# Fitting an antibody to a Vibrio helix-turn-helix protein

The binder in this study covers a mostly helical surface on an HTH (helix-turn-helix) domain-containing protein from Vibrio. Charged, polar and hydrophobic side chains mingle there, and short loops adjoin the helices.

Target sequence: MSNLFLSENRSQYLKSLFPELTDKQFNCLFYYSLGFPSEKIAKIVGCSNKTIRNQIQILKEKLSLHTSSDLRIIFLIRVITPREDHA

The binder is an antibody Fv, and the model cannot settle on how its starting version sits on the target.

Starting design: VH: EVQLVQSGAEVKKPGESLKISCKGSGYNFTDDDIGWVRQMPGKGLEWMGVIDPSDSDARYSPSFQGQVTISADKSISTAYLQWSSLKASDTAMYYCARRRVSFPGFIPYHGMDVWGKGTTVTVSS VL: QSVLTQPPSASGTPGQRVTISCSGSSSNIGGNDVYWYQQLPGTAPKLFIYRNNKRPSGVPDRFSGSKSGTSASLAISGLRSEDEADYYCAAFDTSLIRLVFGTGTKVTVL

The two are predicted to dock like this:
Amino acid sequence: MSNLFLSENRSQYLKSLFPELTDKQFNCLFYYSLGFPSEKIAKIVGCSNKTIRNQIQILKEKLSLHTSSDLRIIFLIRVITPREDHA
Amino acid sequence: EVQLVQSGAEVKKPGESLKISCKGSGYNFTDDDIGWVRQMPGKGLEWMGVIDPSDSDARYSPSFQGQVTISADKSISTAYLQWSSLKASDTAMYYCARRRVSFPGFIPYHGMDVWGKGTTVTVSS
Amino acid sequence: QSVLTQPPSASGTPGQRVTISCSGSSSNIGGNDVYWYQQLPGTAPKLFIYRNNKRPSGVPDRFSGSKSGTSASLAISGLRSEDEADYYCAAFDTSLIRLVFGTGTKVTVL
């Protein structure tokens, strides 16, 4: 499990790509984007399945997405493309 | 500074109800969990349960399921531990503690990093 | 069943090195980070070690933690009289889906 995680510096960089999310919300997105189902994420984080399902719904709302699979797509896109500083 | 302030000592009789409180300050209360820990006189630390204040989802150790209620009011950054009918065996020190969920690095942080000073509950005839 | 087992006591004279073991399983220490708490008499526990071997600000560097397999250890080098306290290990247990505490070790400074 721990061998799937990044260093703190890399983790902070990845979080910076999602400024609209809290740390809690981003952690959920990160695990979900690794392919974990909500039940496994709940075990990793140490919370209920309901809490993770609620977080996934919040993620879709905050990122203006319709489906849960879109979460993985936006995660990938932001990771592989540089952030733009232009308005 | 991150602080958890617990309500004062309680002296009760068996059968009475009790609700003790734990108020968080210095951080976003809904970002992290509040855990409750019992320490009976001269004994070790016992994990009772935990609550996520953002959705009030509580989980309990089997030993405490049905014996206590853990709740939170996020509008005043406060968590509660509650008994409907106290027993003499409930005499103990009760701590609240923050379980960091929002730790950077994505490695799950499960520790309790900030503790309240405790609430002594004495239940005697 | 106690999930994390510690020796009930440990002792040393000032300046000595004292170690405290914490024995667990694959469902807790084997897969998860270890935390150590100091509890001075009459006070709340205080986090002394997190993520196996890291110290929060304000914790002296004579306290160090380590982990190997399903066991962990807290070492106190240069033992001082103010180190006399109860010490608890803790780890998340993936089977129980909660933090579990060790049985506690009373450190006495002779």

All structures here are computer models, and every effect on binding is predicted from them, not measured. Each design makes one change to the best design so far and is compared with it. Numbering runs sequentially along each chain. Antibody residues are labelled heavy-chain or light-chain, and all others belong to the target.

## Design 1

The first change puts lysine in place of heavy-chain Ile107, in CDR-H3, whose starting contacts are uncertain. The design ranks higher and becomes the best so far. The lysine lies against target Phe5. Its methylene groups may suit the aromatic ring while its charge stays in water, but this contact alone does not explain the gain.

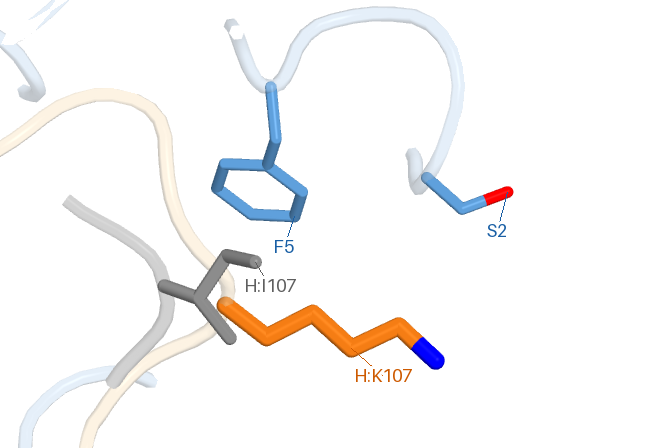
Lysine in place of heavy-chain Ile107 near target Ser2 and Phe5, with the old side chain gray, the new one orange and target residues blue. Throughout, dashed lines are the polar contacts of just the one model drawn; some don't hold up in repeat predictions, and the text doesn't count them.

## Design 2

Glutamate goes in place of heavy-chain Pro104, a CDR-H3 residue whose backbone hydrogen-bonds to Ser11. The ranking is about level, and proline stays. The glutamate sits near the like charge of Glu8. New salt bridges, from heavy-chain Asp33 to Lys24 and light-chain Lys54 to Glu8, may offset the repulsion.

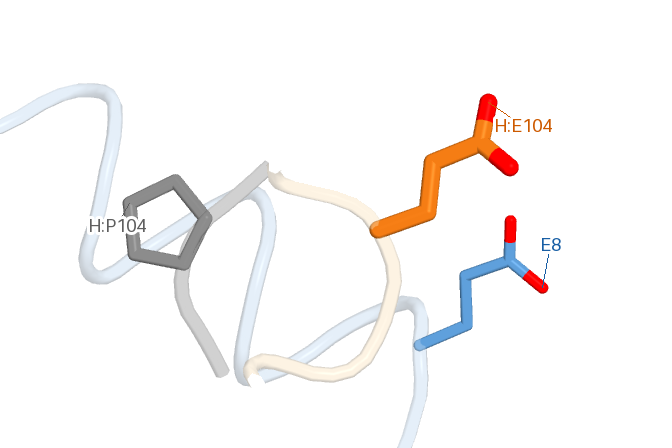
Glutamate in place of heavy-chain Pro104 beside target Glu8, with the old binder overlaid on the new pose.

## Design 3

In CDR-H2, heavy-chain Arg59 hydrogen-bonds to the Gly46 backbone and rests against Cys47. With tyrosine in its place, the design ranks higher, and the change is kept. The ring lies across Gly46 and Cys47, while heavy-chain Asp52 and Asp55 meet Thr51. Heavy-chain Asp57 trades hydrogen bonds to Ser48 and Thr51 for contact with Lys50. A flat ring plausibly covers this loop of small residues better than a flexible arginine.

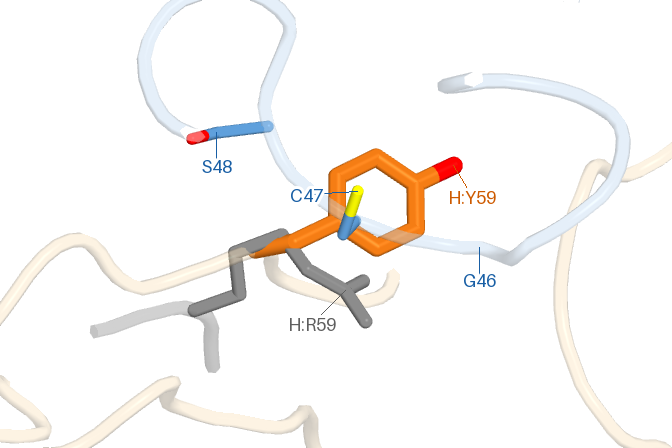
Tyrosine in place of heavy-chain Arg59, with target Gly46, Cys47 and Ser48.

## Design 4

Threonine is tried in place of heavy-chain Arg99, which hydrogen-bonds from CDR-H3 to the backbone of Val45 and Gly46. The change is predicted to be very harmful and is dropped. The model no longer places the antibody reliably, probably because threonine is too short to reach the carbonyl groups available to arginine.

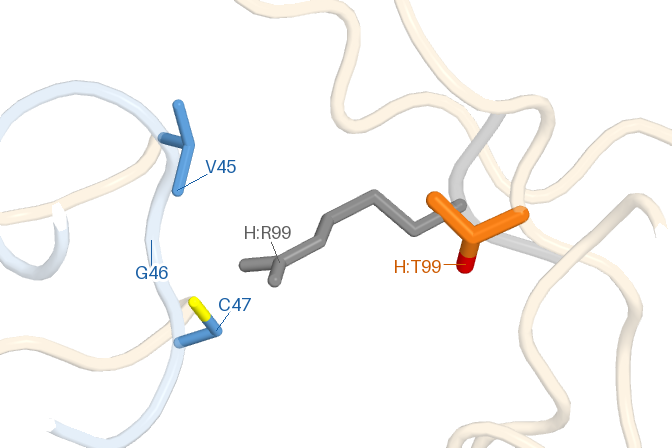
Threonine in place of heavy-chain Arg99, with target Val45, Gly46 and Cys47.

## Design 5

Heavy-chain Pro108, in CDR-H3, nestles among Phe5, Tyr31, Ile44 and Val45. Isoleucine in its place ranks far lower. It reaches only Tyr31 and Val45, and heavy-chain Ser102 loses its hydrogen bond to Asn27. Hydrophobicity seems insufficient here: proline's compact ring may both fit the patch and shape the loop.

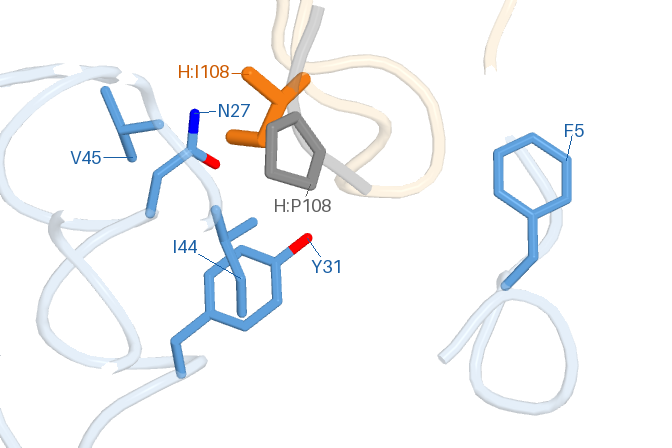
Isoleucine in place of heavy-chain Pro108, with target Phe5, Tyr31, Ile44 and Val45.

## Design 6

This design has leucine in place of light-chain Phe92, the CDR-L3 residue lying against Gly46. Its rank falls sharply, and no dependable binding arrangement emerges. Glycine leaves the target backbone exposed, which may suit an aromatic face better than a branched side chain.

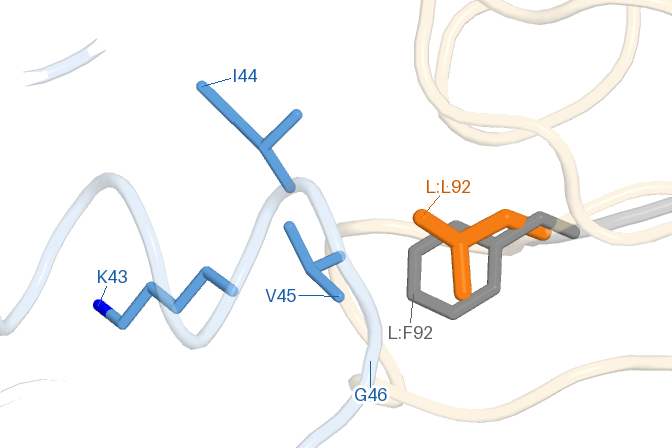
Leucine in place of light-chain Phe92, with target Lys43 through Gly46.

## Design 7

Next comes glycine in place of heavy-chain Arg99, the hydrogen-bond partner of the Val45 and Gly46 backbone. The prediction is strongly harmful. As with threonine, the antibody's placement becomes uncertain, suggesting that arginine's long reach and hydrogen-bond donors anchor the interface.

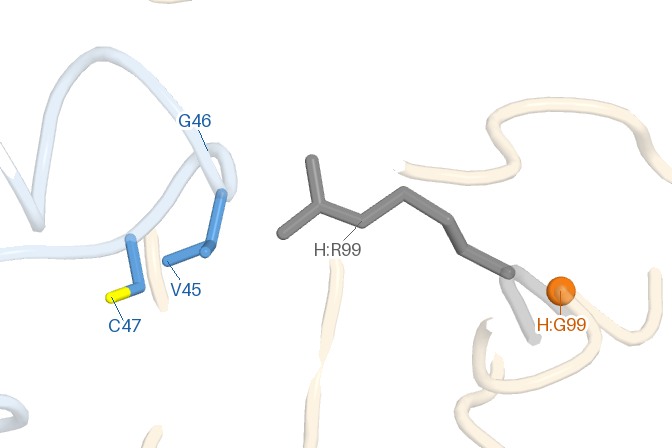
Glycine in place of heavy-chain Arg99, with target Val45, Gly46 and Cys47.

## Design 8

Heavy-chain Gly105, in CDR-H3, hydrogen-bonds through its backbone to Asn27 and to the Leu6 backbone. Glutamate in its place ranks lower. It only brushes Phe5, Leu6, Glu8 and Ser11. Heavy-chain Ser102 loses its bond to Asn27, and heavy-chain Pro104 leaves Lys15 and Asp23. A side chain here probably prevents the loop from seating closely.

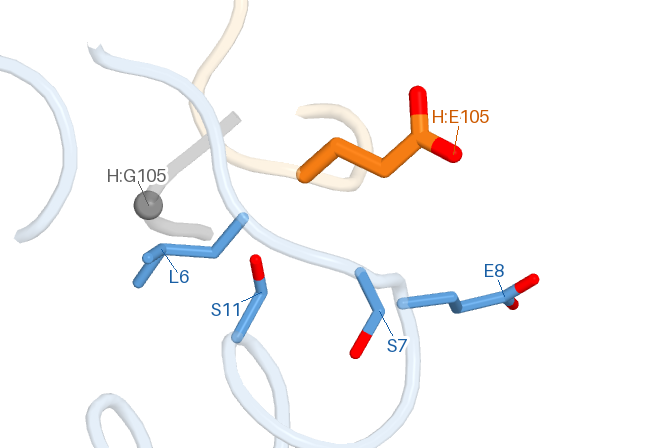
Glutamate in place of heavy-chain Gly105 near target Leu6, Glu8 and Ser11, with the old binder overlaid on the new pose.

## Design 9

Methionine goes in place of heavy-chain Thr30, whose backbone hydrogen-bonds from CDR-H1 to Lys24. The change is predicted to be harmful. Methionine merely grazes Lys24, and more distant contacts disappear, including heavy-chain Ser102 with Asn27 and heavy-chain Pro108 with Val45. The antibody may have shifted, though the contacts do not show why.

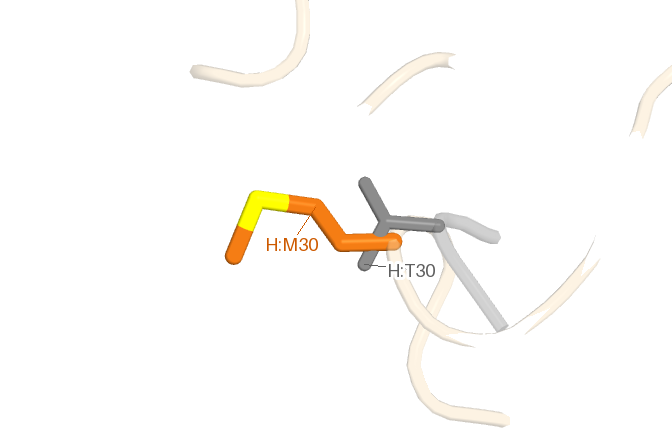
Methionine in place of heavy-chain Thr30, with no target residue close enough to draw.

## Design 10

Alanine is tried in place of light-chain Phe92, the ring covering Gly46. This design ranks far below the best so far. Alanine makes no lasting contact with the target. Heavy-chain Phe103 gains contact with Ser11 and heavy-chain His110 with Val45, but these apparently cannot make up for the missing ring.

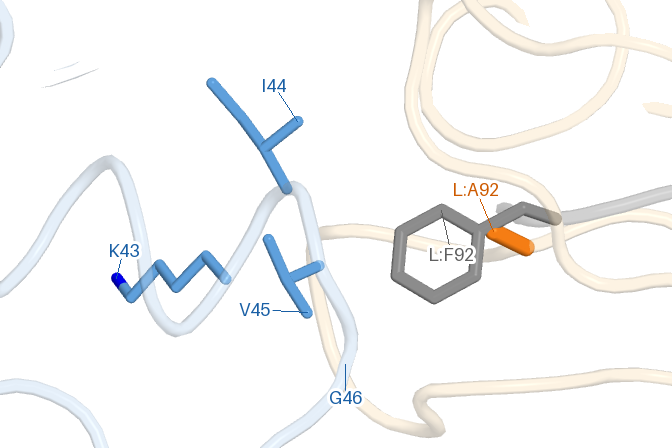
Alanine in place of light-chain Phe92, with target Lys43 through Gly46.

## Design 11

Here methionine stands in place of heavy-chain Gly105, whose backbone bonds to Leu6 and Asn27. The design ranks lower. Methionine skims Ser11 and Asn27, and although heavy-chain Phe106 reaches Leu14 and Phe30, heavy-chain Ser102 again loses its hold on Asn27. Since a neutral residue also costs rank, size or backbone shape is a likelier cause than charge.

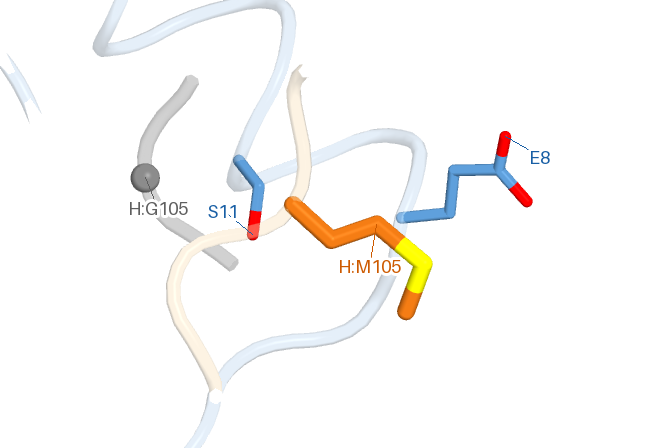
Methionine in place of heavy-chain Gly105 near target Glu8 and Ser11, with the old binder overlaid on the new pose.

## Design 12

Glutamine goes in place of heavy-chain Pro108, amid Phe5, Tyr31, Ile44 and Val45. The predicted harm is large, and the model finds no convincing way to dock the antibody. Like isoleucine, glutamine lacks proline's backbone restraint, and its polar amide is probably ill suited to this hydrophobic patch.

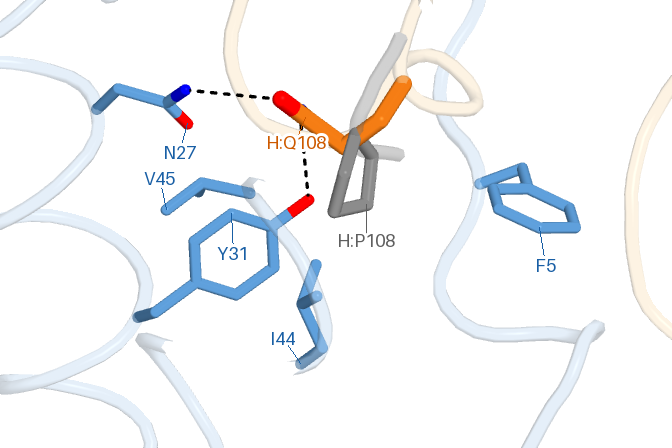
Glutamine in place of heavy-chain Pro108, with target Phe5, Tyr31, Ile44 and Val45.

## Design 13

Heavy-chain Phe106, in CDR-H3, lies along Leu6, Ser7 and Glu8, with its backbone hydrogen-bonded to Tyr31. Histidine in its place is predicted to be helpful, giving a new best design so far. It keeps the Tyr31 bond and adds one to the Leu6 backbone. Heavy-chain His110 also bonds to the Val45 backbone, while heavy-chain Tyr59 slips off Gly46. A ring that can hydrogen-bond seems to suit this fairly polar stretch.

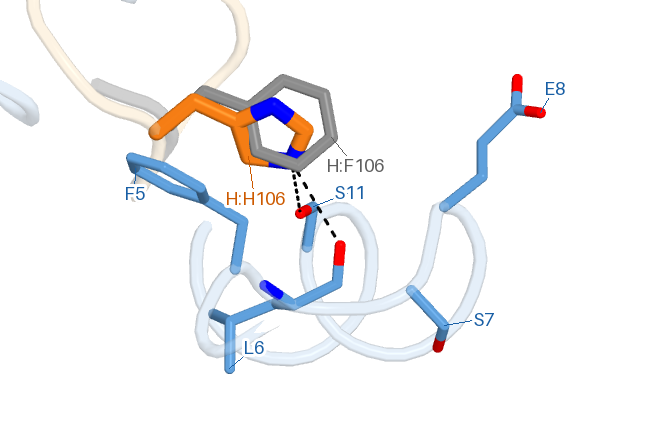
Histidine in place of heavy-chain Phe106, with target Phe5 through Glu8 and Ser11.

## Design 14

This design puts glutamate in place of heavy-chain Thr30, whose backbone bonds to Lys24. The change is predicted to be harmless but no real help, so threonine stays. Glutamate makes only glancing contact with Lys24 and forms no salt bridge. Methionine gave up the same backbone bond, so that loss alone cannot explain its lower rank.

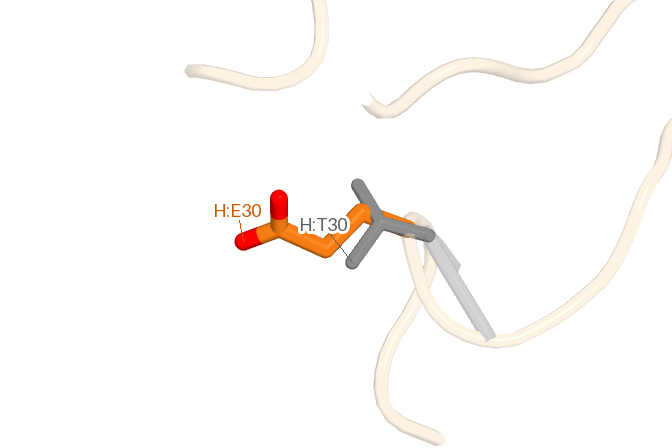
Glutamate in place of heavy-chain Thr30, with no target residue close enough to draw.

## Design 15

Heavy-chain Ser54, in CDR-H2, has no consistent target partner. Valine in its place leaves the rank essentially unchanged and is not kept. It just reaches Lys24, while heavy-chain Asp57 switches its hydrogen bond from Asn54 to Ser48. The position is probably too peripheral for this change to matter.

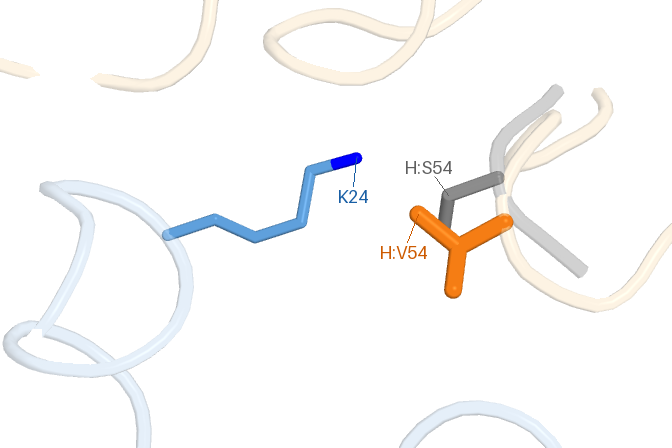
Valine in place of heavy-chain Ser54, beside target Lys24.

## Design 16

Asparagine is tried in place of heavy-chain Phe103, which leans on Glu8 and Ser11 from CDR-H3. The two designs rank about equally, and phenylalanine stays. Asparagine lightly touches Ser11 and Asn27, and heavy-chain His106 settles against Leu6 and Glu8. Either that compensates, or the phenyl ring contributes little on this polar surface.

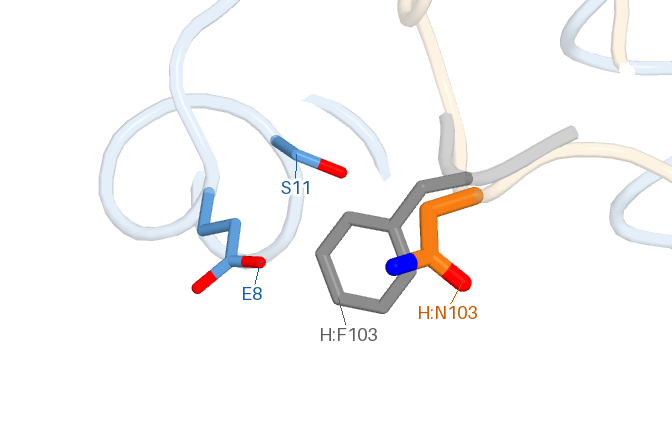
Asparagine in place of heavy-chain Phe103, with target Glu8 and Ser11.

## Design 17

Leucine in place of light-chain Phe92, which still covers Gly46, is now tested with heavy-chain His106 present. Again the design ranks far lower. Leucine meets Ile44 instead, while heavy-chain Thr30 loses its bond to Lys24 and heavy-chain Asp52 and Asp55 lose contacts with Thr51. The ring on Gly46 may help orient the whole antibody.

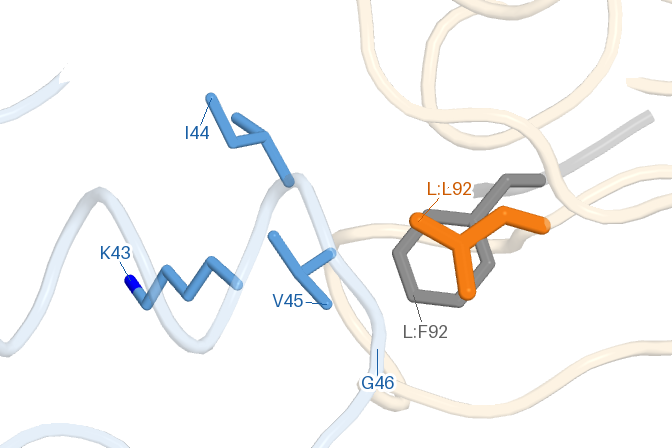
Leucine in place of light-chain Phe92, with target Lys43 through Gly46.

## Design 18

Phenylalanine goes in place of heavy-chain Gly105, whose backbone hydrogen-bonds to Asn27. The change is predicted to be very harmful. The ring rests on Glu8, but heavy-chain Ser102 loses its bonds to Asn27 and Tyr31, and heavy-chain Pro104 leaves Lys15. As with glutamate and methionine, the added side chain appears to unseat the loop.

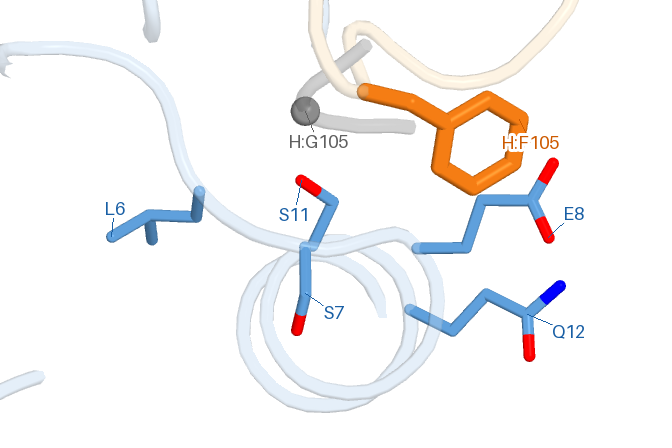
Phenylalanine in place of heavy-chain Gly105, with target Leu6 through Glu8, Ser11 and Gln12.

## What the target wants from a binder

Design 13 is the best overall, carrying heavy-chain Lys107, Tyr59 and His106. It ranks far above the start, and its predicted interface is moderately confident.

Final design: VH: EVQLVQSGAEVKKPGESLKISCKGSGYNFTDDDIGWVRQMPGKGLEWMGVIDPSDSDAYYSPSFQGQVTISADKSISTAYLQWSSLKASDTAMYYCARRRVSFPGHKPYHGMDVWGKGTTVTVSS VL: QSVLTQPPSASGTPGQRVTISCSGSSSNIGGNDVYWYQQLPGTAPKLFIYRNNKRPSGVPDRFSGSKSGTSASLAISGLRSEDEADYYCAAFDTSLIRLVFGTGTKVTVL

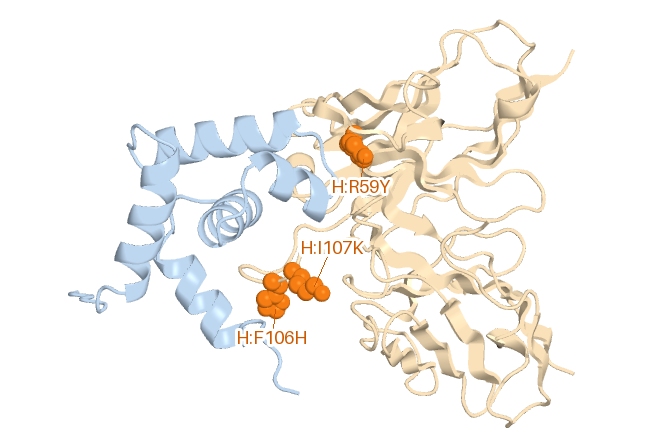
The whole final complex, with the target pale blue, the binder pale orange and side chains that differ from the start as orange spheres.

The predictions favor a binder that grips the target from Ile44 to Ser48. This calls for a long hydrogen-bond donor, heavy-chain Arg99, aimed at the Val45 and Gly46 backbone, and for aromatic rings at light-chain Phe92 over Gly46 and heavy-chain Tyr59 over Cys47 and Ser48.

They also favor a closely seated CDR-H3. Heavy-chain Gly105 appears to let heavy-chain Ser102 bond to Asn27 and Tyr31, and heavy-chain Pro108 fits against Tyr31, Ile44 and Val45. Beside them, the polar ring of heavy-chain His106 suits the Leu6 backbone, and heavy-chain Lys107 lies along Phe5. Heavy-chain aspartates complete the modelled interface at Lys24, Lys50, Thr51 and Asn54, though none was varied.

Heavy-chain positions 54, 103 and 104 tolerate the changes tried, while heavy-chain position 30 accepts glutamate but ranks lower with methionine. The changes to avoid, on these predictions, are shortening heavy-chain Arg99, adding bulk at heavy-chain Gly105, replacing heavy-chain Pro108 and removing the ring of light-chain Phe92.